Client: The target is prephenate dehydratase from the TACK group.

Target sequence: MFLAHSHIPRMRVAIQGERGSYSEEAAHLYFKSLEFELLTKDHLNEVFDSVQSGEADYGVIPIENSTTGSIRKSLDLLLERDVRVVGEVKVKVSHALMSVKGSIEDVRVVYSHPEAIAQCEKFLKGKNWIVIPSLDTAGAARIVADANDPSLAAIASERAASIYGLKILARDIQDIPLNITRFFVISLKDQISEGADTTAAFFATSHKPGSLWRALGAFARRNINLLWLESRPIKGEPWNYSFYVEFEGSINDYIVREAIRELEGLTIWIKILGSYRRMIL

Starting minibinder: GKKLTPKEKINAVQQFIVGFLDKLLFTFNGNFGFRLKFEDISDSDGKVDFEYSLEVDLDDDVDEDDKKLLEKKREKFKELLEKFKEYLNS

Modelled complex:
């Protein structure tokens, strides 16, 4: 029986992955003390579906990892779907080895996502363990918890160990200590926060000498620095290039709006994703 | 002329890199992809020091001579970029 009081709609946040994922951690870091209902999805496109249908108020999607680069599927969806980028959050990836009980000497089989396995190569070297790829790190932790066998271990976050009741056998086993995944927070409508200082966009230029250089001149002449520039192929359009860009400034700034107006005249098309506050670690 | 600020020096370096990439896109008919990321590094004495990463992907059907040409151009560009940064900091 629940106590009845005014029904305030719970904020709903969609992620790809299971409880205990780094995407869940990203949602908690971004929204902090705000209460929300987590909607977990199997596939990234379902996060976009959920935001666009109104099932979720926000989505939290990974766009980049410091060790592996951009997440191309996320950029594809950001280009294809009518959503807005309203925030950014960074999560430090800290991998741990975990099992139901026992010690590291009991371990014979290790589960994790292929990317996490690759990131822990030095730790895994020489252990003579069977390493089995899984769909995700939180899911690997769940598999190990369900099996209840101390010879089985997972590589996942410490949060996953807490959620699934697993004992941590080793901490911070990733090869590169500075391992960060960057996430965008997406929504159906623009929500430009106070202090927004970064803008993400796509644009396309013709295949002519100097086209990209001239287009980016709109930013350069106004001393607006780039943070990220990535070429993107346009299937079926061999005479045009498309690009993903992140640059300093907000679309609410007059100088940025002037740069965008000039860019519109120098490009075939432009899609502004939104402006947000860049997280500095 | 006017002495450049650290931000203006970073901007000048970015334009230098973009000019190189624009030339490569034309040279290879856009048969490669790139990703360029800038790490904002400033120092207390006004010198420009920043990290960038440039990742280049070539289409599978690009021949070996073009792959070698691209690598030669990248190496020469790295040399020119360092000289340009030294000029900006002099």
């Amino acid at each position: 029986m629940f106590l009845a009081h005014s029904h305030i709609p719970r904020m709903r946040v969609a992620i790809q992955g299971e409880r205990g994922s780094y995407s869940e951690e990203a949602a908690h870091l971004y929204f902090k003390s705000l209460e929300f209902e987590l909607l977990t999805k199997d596939h990234l496109n379902e996060v976009f579906d959920s935001v666009q249908s109104g099932e979720a108020d926000y989505g939290v999607i990974p766009i980049e990892n410091s060790t592996t680069g951009s997440i191309r599927k996320s950029l594809d969806l950001l280009l294809e779907r009518d959503v807005r980028v309203v925030g950014e959050v960074k999560v430090k990836v800290s991998h741990a080895l975990m099992s139901v009980k026992g010690s590291i000497e009991d371990v014979r089989v290790v589960y994790s996502h292929p990317e996490a396995i690759a990131q822990c190569e030095k730790f895994l070297k020489g252990k003579n363990w069977i390493v089995i790829p899984s769909l995700d790190t939180a899911g690997a932790a769940r598999i190990v918890a369900d099996a209840n066998d101390p010879s089985l271990a997972a590589i996942a976050s410490e949060r996953a160990a807490s959620i699934y009741g697993l004992k941590i056998l080793a901490r911070d086993i990733q090869d590169i200590p500075l391992n960060i995944t960057r996430f965008f927070v997406i929504s159906l409508k623009d929500q430009i926060s106070e202090g927004a200082d970064t803008t993400a966009a796509f644009f396309a230029t013709s295949h002519k000498p100097g086209s990209l250089w001239r287009a980016l001149g709109a930013f350069a002449r106004r001393n607006i620095n780039l943070l990220w520039l990535e070429s993107r192929p346009i299937k079926g359009e061999p005479w045009n290039y498309s690009f993903y860009v992140e640059f300093e400034g907000s679309i609410n700034d007059y100088i940025v709006r002037e740069a965008i107006r000039e860019l519109e005249g120098l490009t075939i098309w432009i899609k502004i994703l939104g402006s947000y506050r860049r997280m500095i670690l | 002329g006017k002495k450049l600020t650290p931000k203006e020096k970073i901007n000048a370096v970015q334009q230098f890199i973009v000019g190189f990439l624009d030339k490569l896109l034309f040279t290879f008919n856009g048969n490669f992809g790139f990703r360029l990321k800038f790490e904002d590094i400033s120092d207390s004495d006004g010198k420009v020091d920043f990290e960038y990463s440039l990742e280049v992907d070539l289409d599978d059907d690009v021949d070996e001579d073009d792959k070698k040409l691209l690598e030669k151009k990248r190496e020469k560009f790295k040399e020119l970029l360092e000289k340009f940064k030294e000029y900006l900091n002099s």

Consultant: Every structure and outcome here reflects a computed view of the interface, not a laboratory measurement.

Client: How does the binder mutant Q14D/K37R fare against the starting design?

Consultant: It is predicted to fare far worse. In the binder's first helix, D14 keeps the glutamine's hydrogen bond to the target's L226 backbone but loses its packing against N225 and L226. On the first strand, R37 preserves the salt bridge to target E64 but lies near the positive K90 and R182. Either change could be costly, and the starting design remains the incumbent.

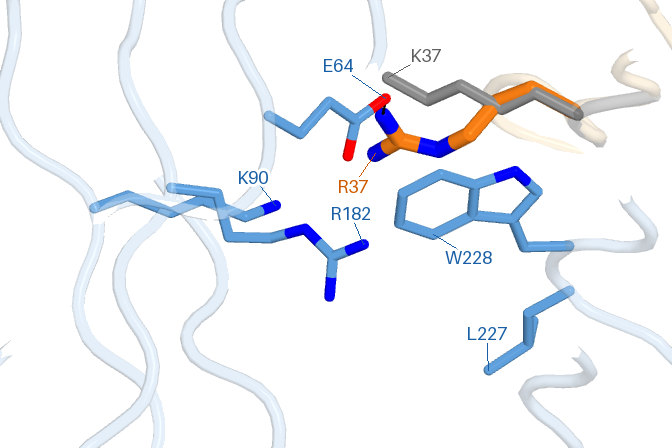
K37R near target E64, K90, R182 and W228, with the old side chain gray, the new one orange and target residues blue. Each close-up shows one of several predicted models, with close polar atoms joined by dashes; the text follows the consensus of the predictions, so the two can differ.

Client: What does N11T do to complex formation?

Consultant: Complex formation is predicted to be favoured. In the first helix, N11 only rested against target A220. Threonine keeps that contact, hydrogen-bonds to the A220 backbone, and both touches and hydrogen-bonds to N223. Its compact, hydroxyl-bearing side chain seems to suit this spot, even though binder K7 loses a salt bridge to target E248. N11T is carried forward.

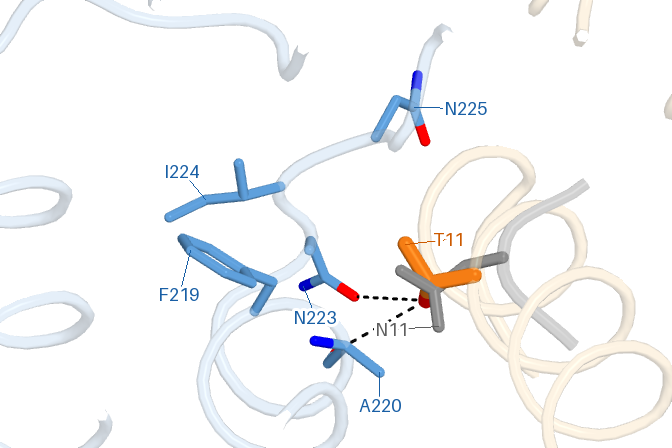
N11T beside target A220 and N223.

Client: How would you characterise the impact of K37R alone on the bound state?

Consultant: The modelled bound state is essentially unaltered, so the incumbent stays. Like lysine, arginine pairs with target E64 and lies against W228, though it is close to the positive R182. This points to Q14D as the likelier problem earlier, although the background now includes T11.

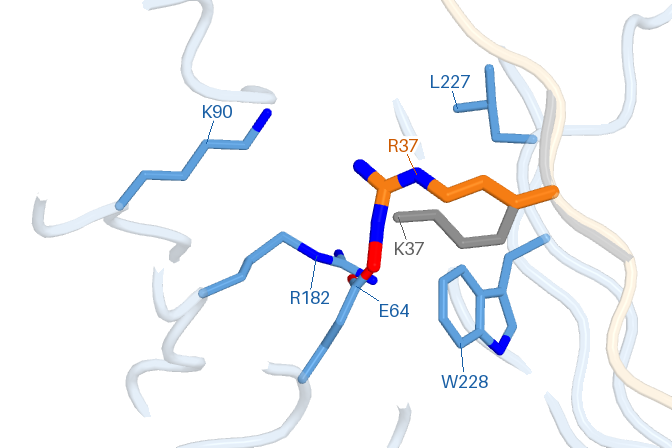
K37R among target E64, R182 and W228.

Client: How does D22N/F34Y compare with the incumbent?

Consultant: It is predicted to fare worse. Binder D22 accepts hydrogen bonds from the backbone of target G210, S211 and L212, at the start of a helix, where a negative charge is generally welcome. Neutral asparagine keeps only the bond to L212. On the binder's strand, Y34 holds on to target S231 but loses phenylalanine's contacts with L212, L229, E230 and F243, perhaps because its hydroxyl suits that largely greasy patch poorly. The two effects cannot be separated.

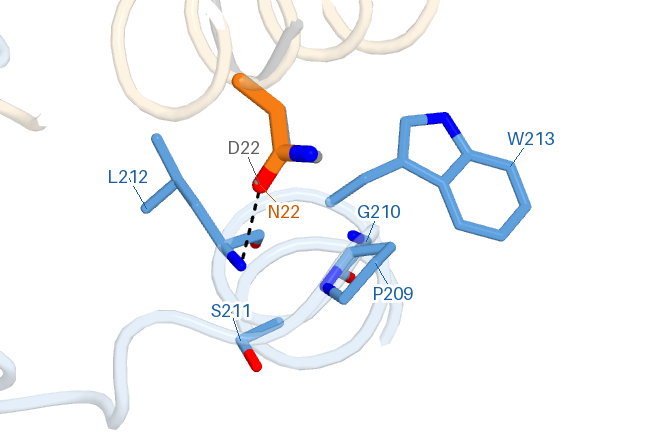
D22N beside target G210, S211, L212 and W213.

Client: What would T11D/D22E mean for complex formation?

Consultant: It is predicted to be strongly disfavoured. D11 still touches target A220 but loses threonine's hydrogen bonds to A220 and N223. The longer E22 still bonds to the backbone at the start of the target helix, but no longer rests against W213, and binder F34 and F38 lose some packing. Undoing threonine's gains is a plausible cause, though the glutamate may share the blame.

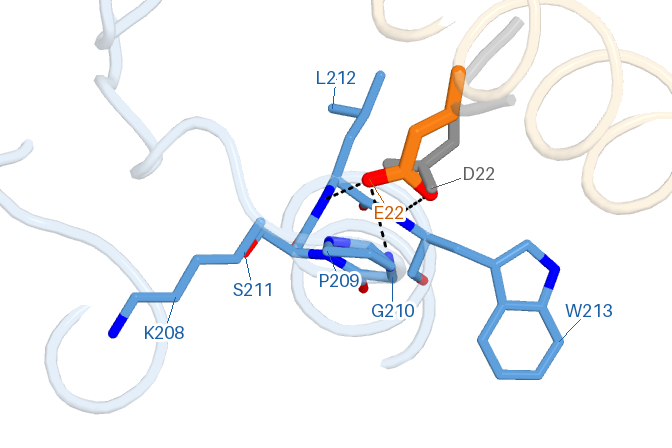
D22E beside target G210, S211, L212 and W213.

Client: How does I10Q affect the bound state?

Consultant: The computed stability is about the same. I10, in the binder's first helix, only grazes target N225, whereas glutamine lies against it and forms a hydrogen bond. Binder K7 also regains its salt bridge to target E248. These additions bring no clear benefit, so I10 stays.

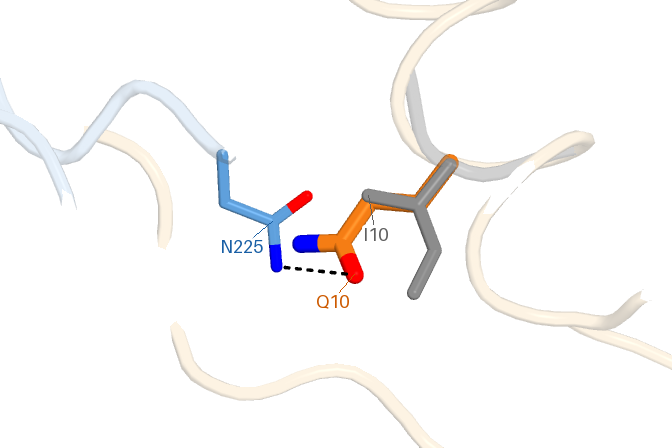
I10Q next to target N225.

Client: How does G19N/L25Y fare?

Consultant: Worse than the incumbent, according to the prediction. Both changes enlarge residues in the first helix. N19 makes fuller contact with target W213 than glycine did. Y25 keeps leucine's contacts with target Y241 and F243 and reaches S231, but its backbone hydrogen bond to Y241 is gone. Binder G30 also loses its bond to Y241, and F34 its contact with L212. The extra bulk may disturb the fit, though neither change is isolated.

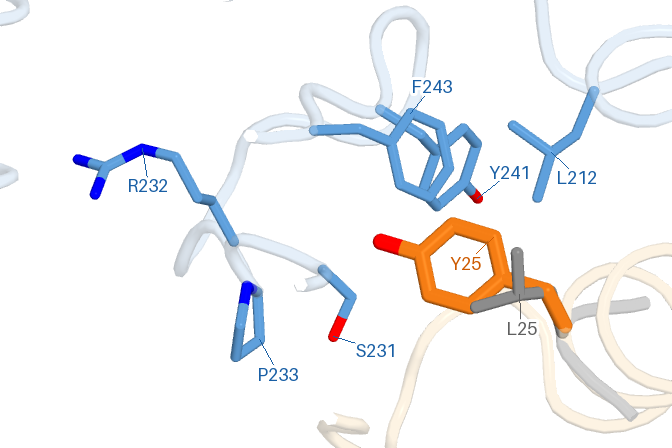
L25Y near target S231, Y241 and F243.

Client: What do you expect of N29F/R35N for complex formation?

Consultant: It is predicted to be largely unaffected. In the binder's loop, F29 trades a hydrogen bond to target H207 for packing against H207 and W239. On the strand, R35 lay against target G69, W228 and E230; the shorter asparagine keeps E230 and hydrogen-bonds to W228. Both positions may be tolerant, or a gain may offset a loss. Neither change is kept.

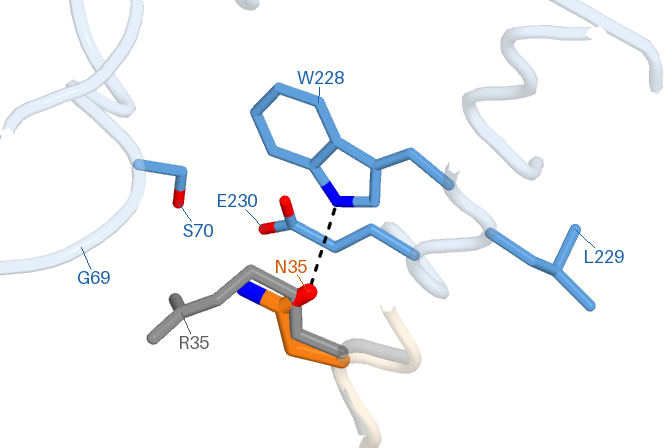
R35N near target G69, W228 and E230.

Client: And the impact of Q14D/G30P on the bound state?

Consultant: The model has it destabilised. D14 retains its hydrogen bond and contact with target L226 but loses N225. In the binder's loop, proline only brushes target Y241, where glycine made a backbone hydrogen bond. Proline restricts the backbone and lacks an amide hydrogen, so it could contribute. Both mutants containing Q14D do poorly, which casts suspicion on aspartate without isolating it.

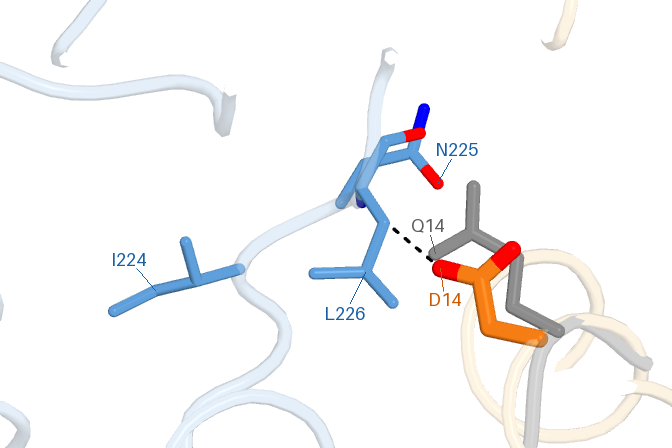
Q14D beside target N225 and L226.

Client: How does E8R compare with the incumbent?

Consultant: It is predicted to fare about equally. E8, early in the binder's first helix, scarcely reaches target N223. Arginine hydrogen-bonds to N223 and the R221 backbone, but binder T11 loses its own bond to N223. The exchange may simply cancel out, and E8 stays.

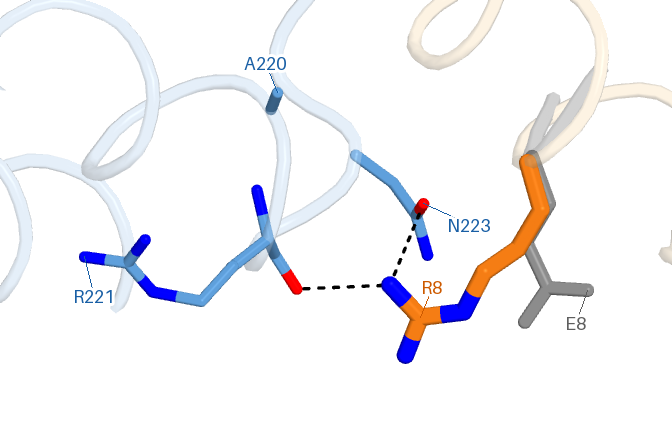
E8R near target R221 and N223.

Client: What does K37I do to complex formation?

Consultant: The prediction leaves it about unchanged. Isoleucine gives up the salt bridge to target E64 while still resting against W228. Lysine, arginine and isoleucine all touch that ring and perform similarly, which suggests that the charge is dispensable. The incumbent keeps K37.

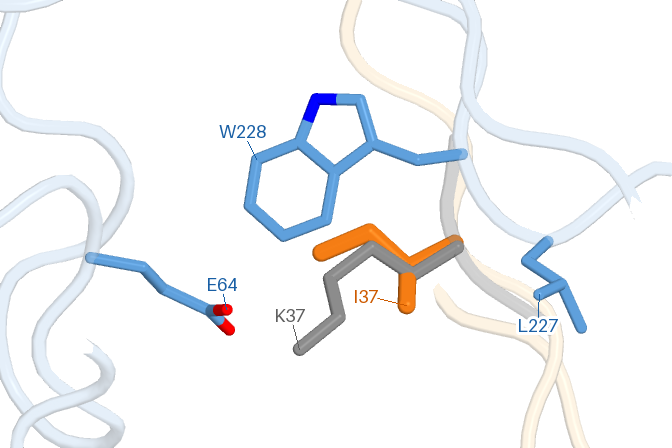
K37I near target E64 and W228.

Client: How would you describe the bound state with G33S/L36W?

Consultant: It is predicted to be stabilised. Both changes lie on the binder's first strand. S33, like glycine, makes only marginal contact with target S231. W36 preserves leucine's backbone pairing with target L229 and adds side-chain packing against L226 and L229, while binder F38 loses its packing against L226 and L227. A large ring covering these leucines is the more visible explanation, but serine could also help by favouring a strand conformation. Both join T11 in the new incumbent.

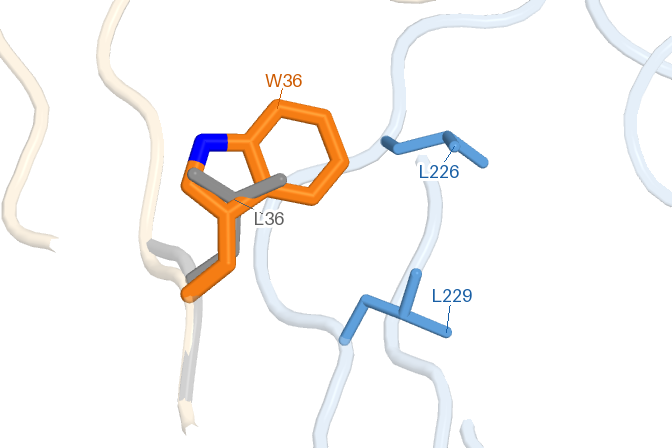
L36W against target L226 and L229.

Client: How does Q15M fare against that incumbent?

Consultant: It is predicted to fare worse. In the first helix, Q15 touches target W213 and A220, and its side chain hydrogen-bonds to the W213 backbone. Methionine cannot make that bond, though it extends the packing to L216 and G217. Contacts also shift farther away, with binder N29 losing hydrogen bonds to target H207 and Y241. The added nonpolar contact apparently fails to compensate.

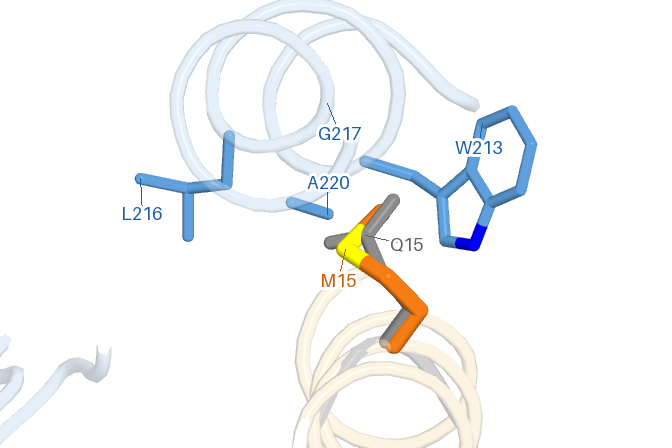
Q15M against target W213, L216, G217 and A220.

Client: What about complex formation with Q15M/K37R?

Consultant: It is predicted to be about as favourable as for the incumbent, which stays. M15 makes the same contacts as before, and R37 keeps target E64 and W228 while sitting near R182. This time binder N29 retains its bond to target H207. The contacts do not clearly explain why the pair does better than Q15M alone, so glutamine's hydrogen bond cannot be called essential.

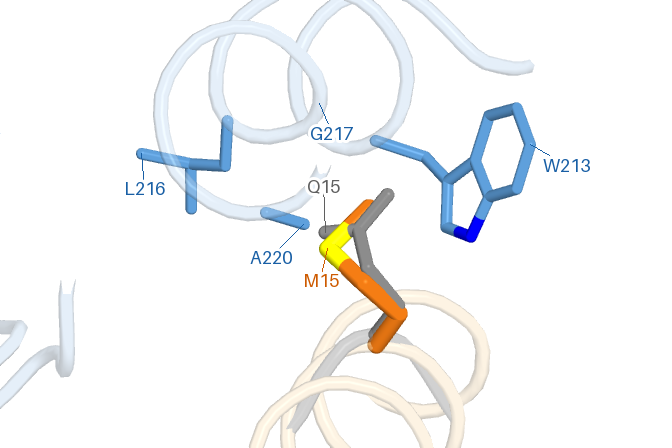
Q15M, in the double mutant, beside target W213, L216, G217 and A220.

Client: Which design comes out best overall?

Consultant: The one carrying N11T/G33S/L36W. It is predicted to bind better than the starting design, with a confidently modelled interface.

Its sequence: GKKLTPKEKITAVQQFIVGFLDKLLFTFNGNFSFRWKFEDISDSDGKVDFEYSLEVDLDDDVDEDDKKLLEKKREKFKELLEKFKEYLNS

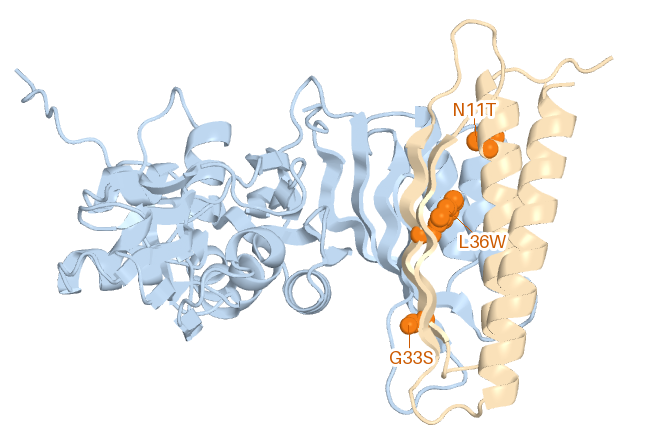
The final complex, with the target pale blue, the binder pale orange and the side chains that differ from the start as orange spheres.

Client: What does this target want from a binder?

Consultant: The predictions favour a helix lying along the target's helical stretch from S211 to A220, together with a strand that pairs with the backbone of target L227, L229 and S231.

On the binder's helix, they favour a small hydrogen-bonding threonine at 11, the only gain traced to a single change. The best design also keeps glutamine at 14 and 15, aspartate at 22 to cap the target helix, and nonpolar V18 and L25 against the target's leucines and aromatic rings. On the strand, they favour phenylalanine at 34 and the pairing of S33 with a large aromatic at 36, which covers target L226 and L229. Position 37 accepts charged or nonpolar side chains against target W228, and extra hydrogen bonds from 8 or 10 bring no clear gain.

The predictions give no reason to use methionine at 15. They also argue against aspartate at 11 or 14, asparagine or glutamate at 22, added bulk at 19 and 25, tyrosine at 34 and proline at 30, although each of those appears only alongside another change.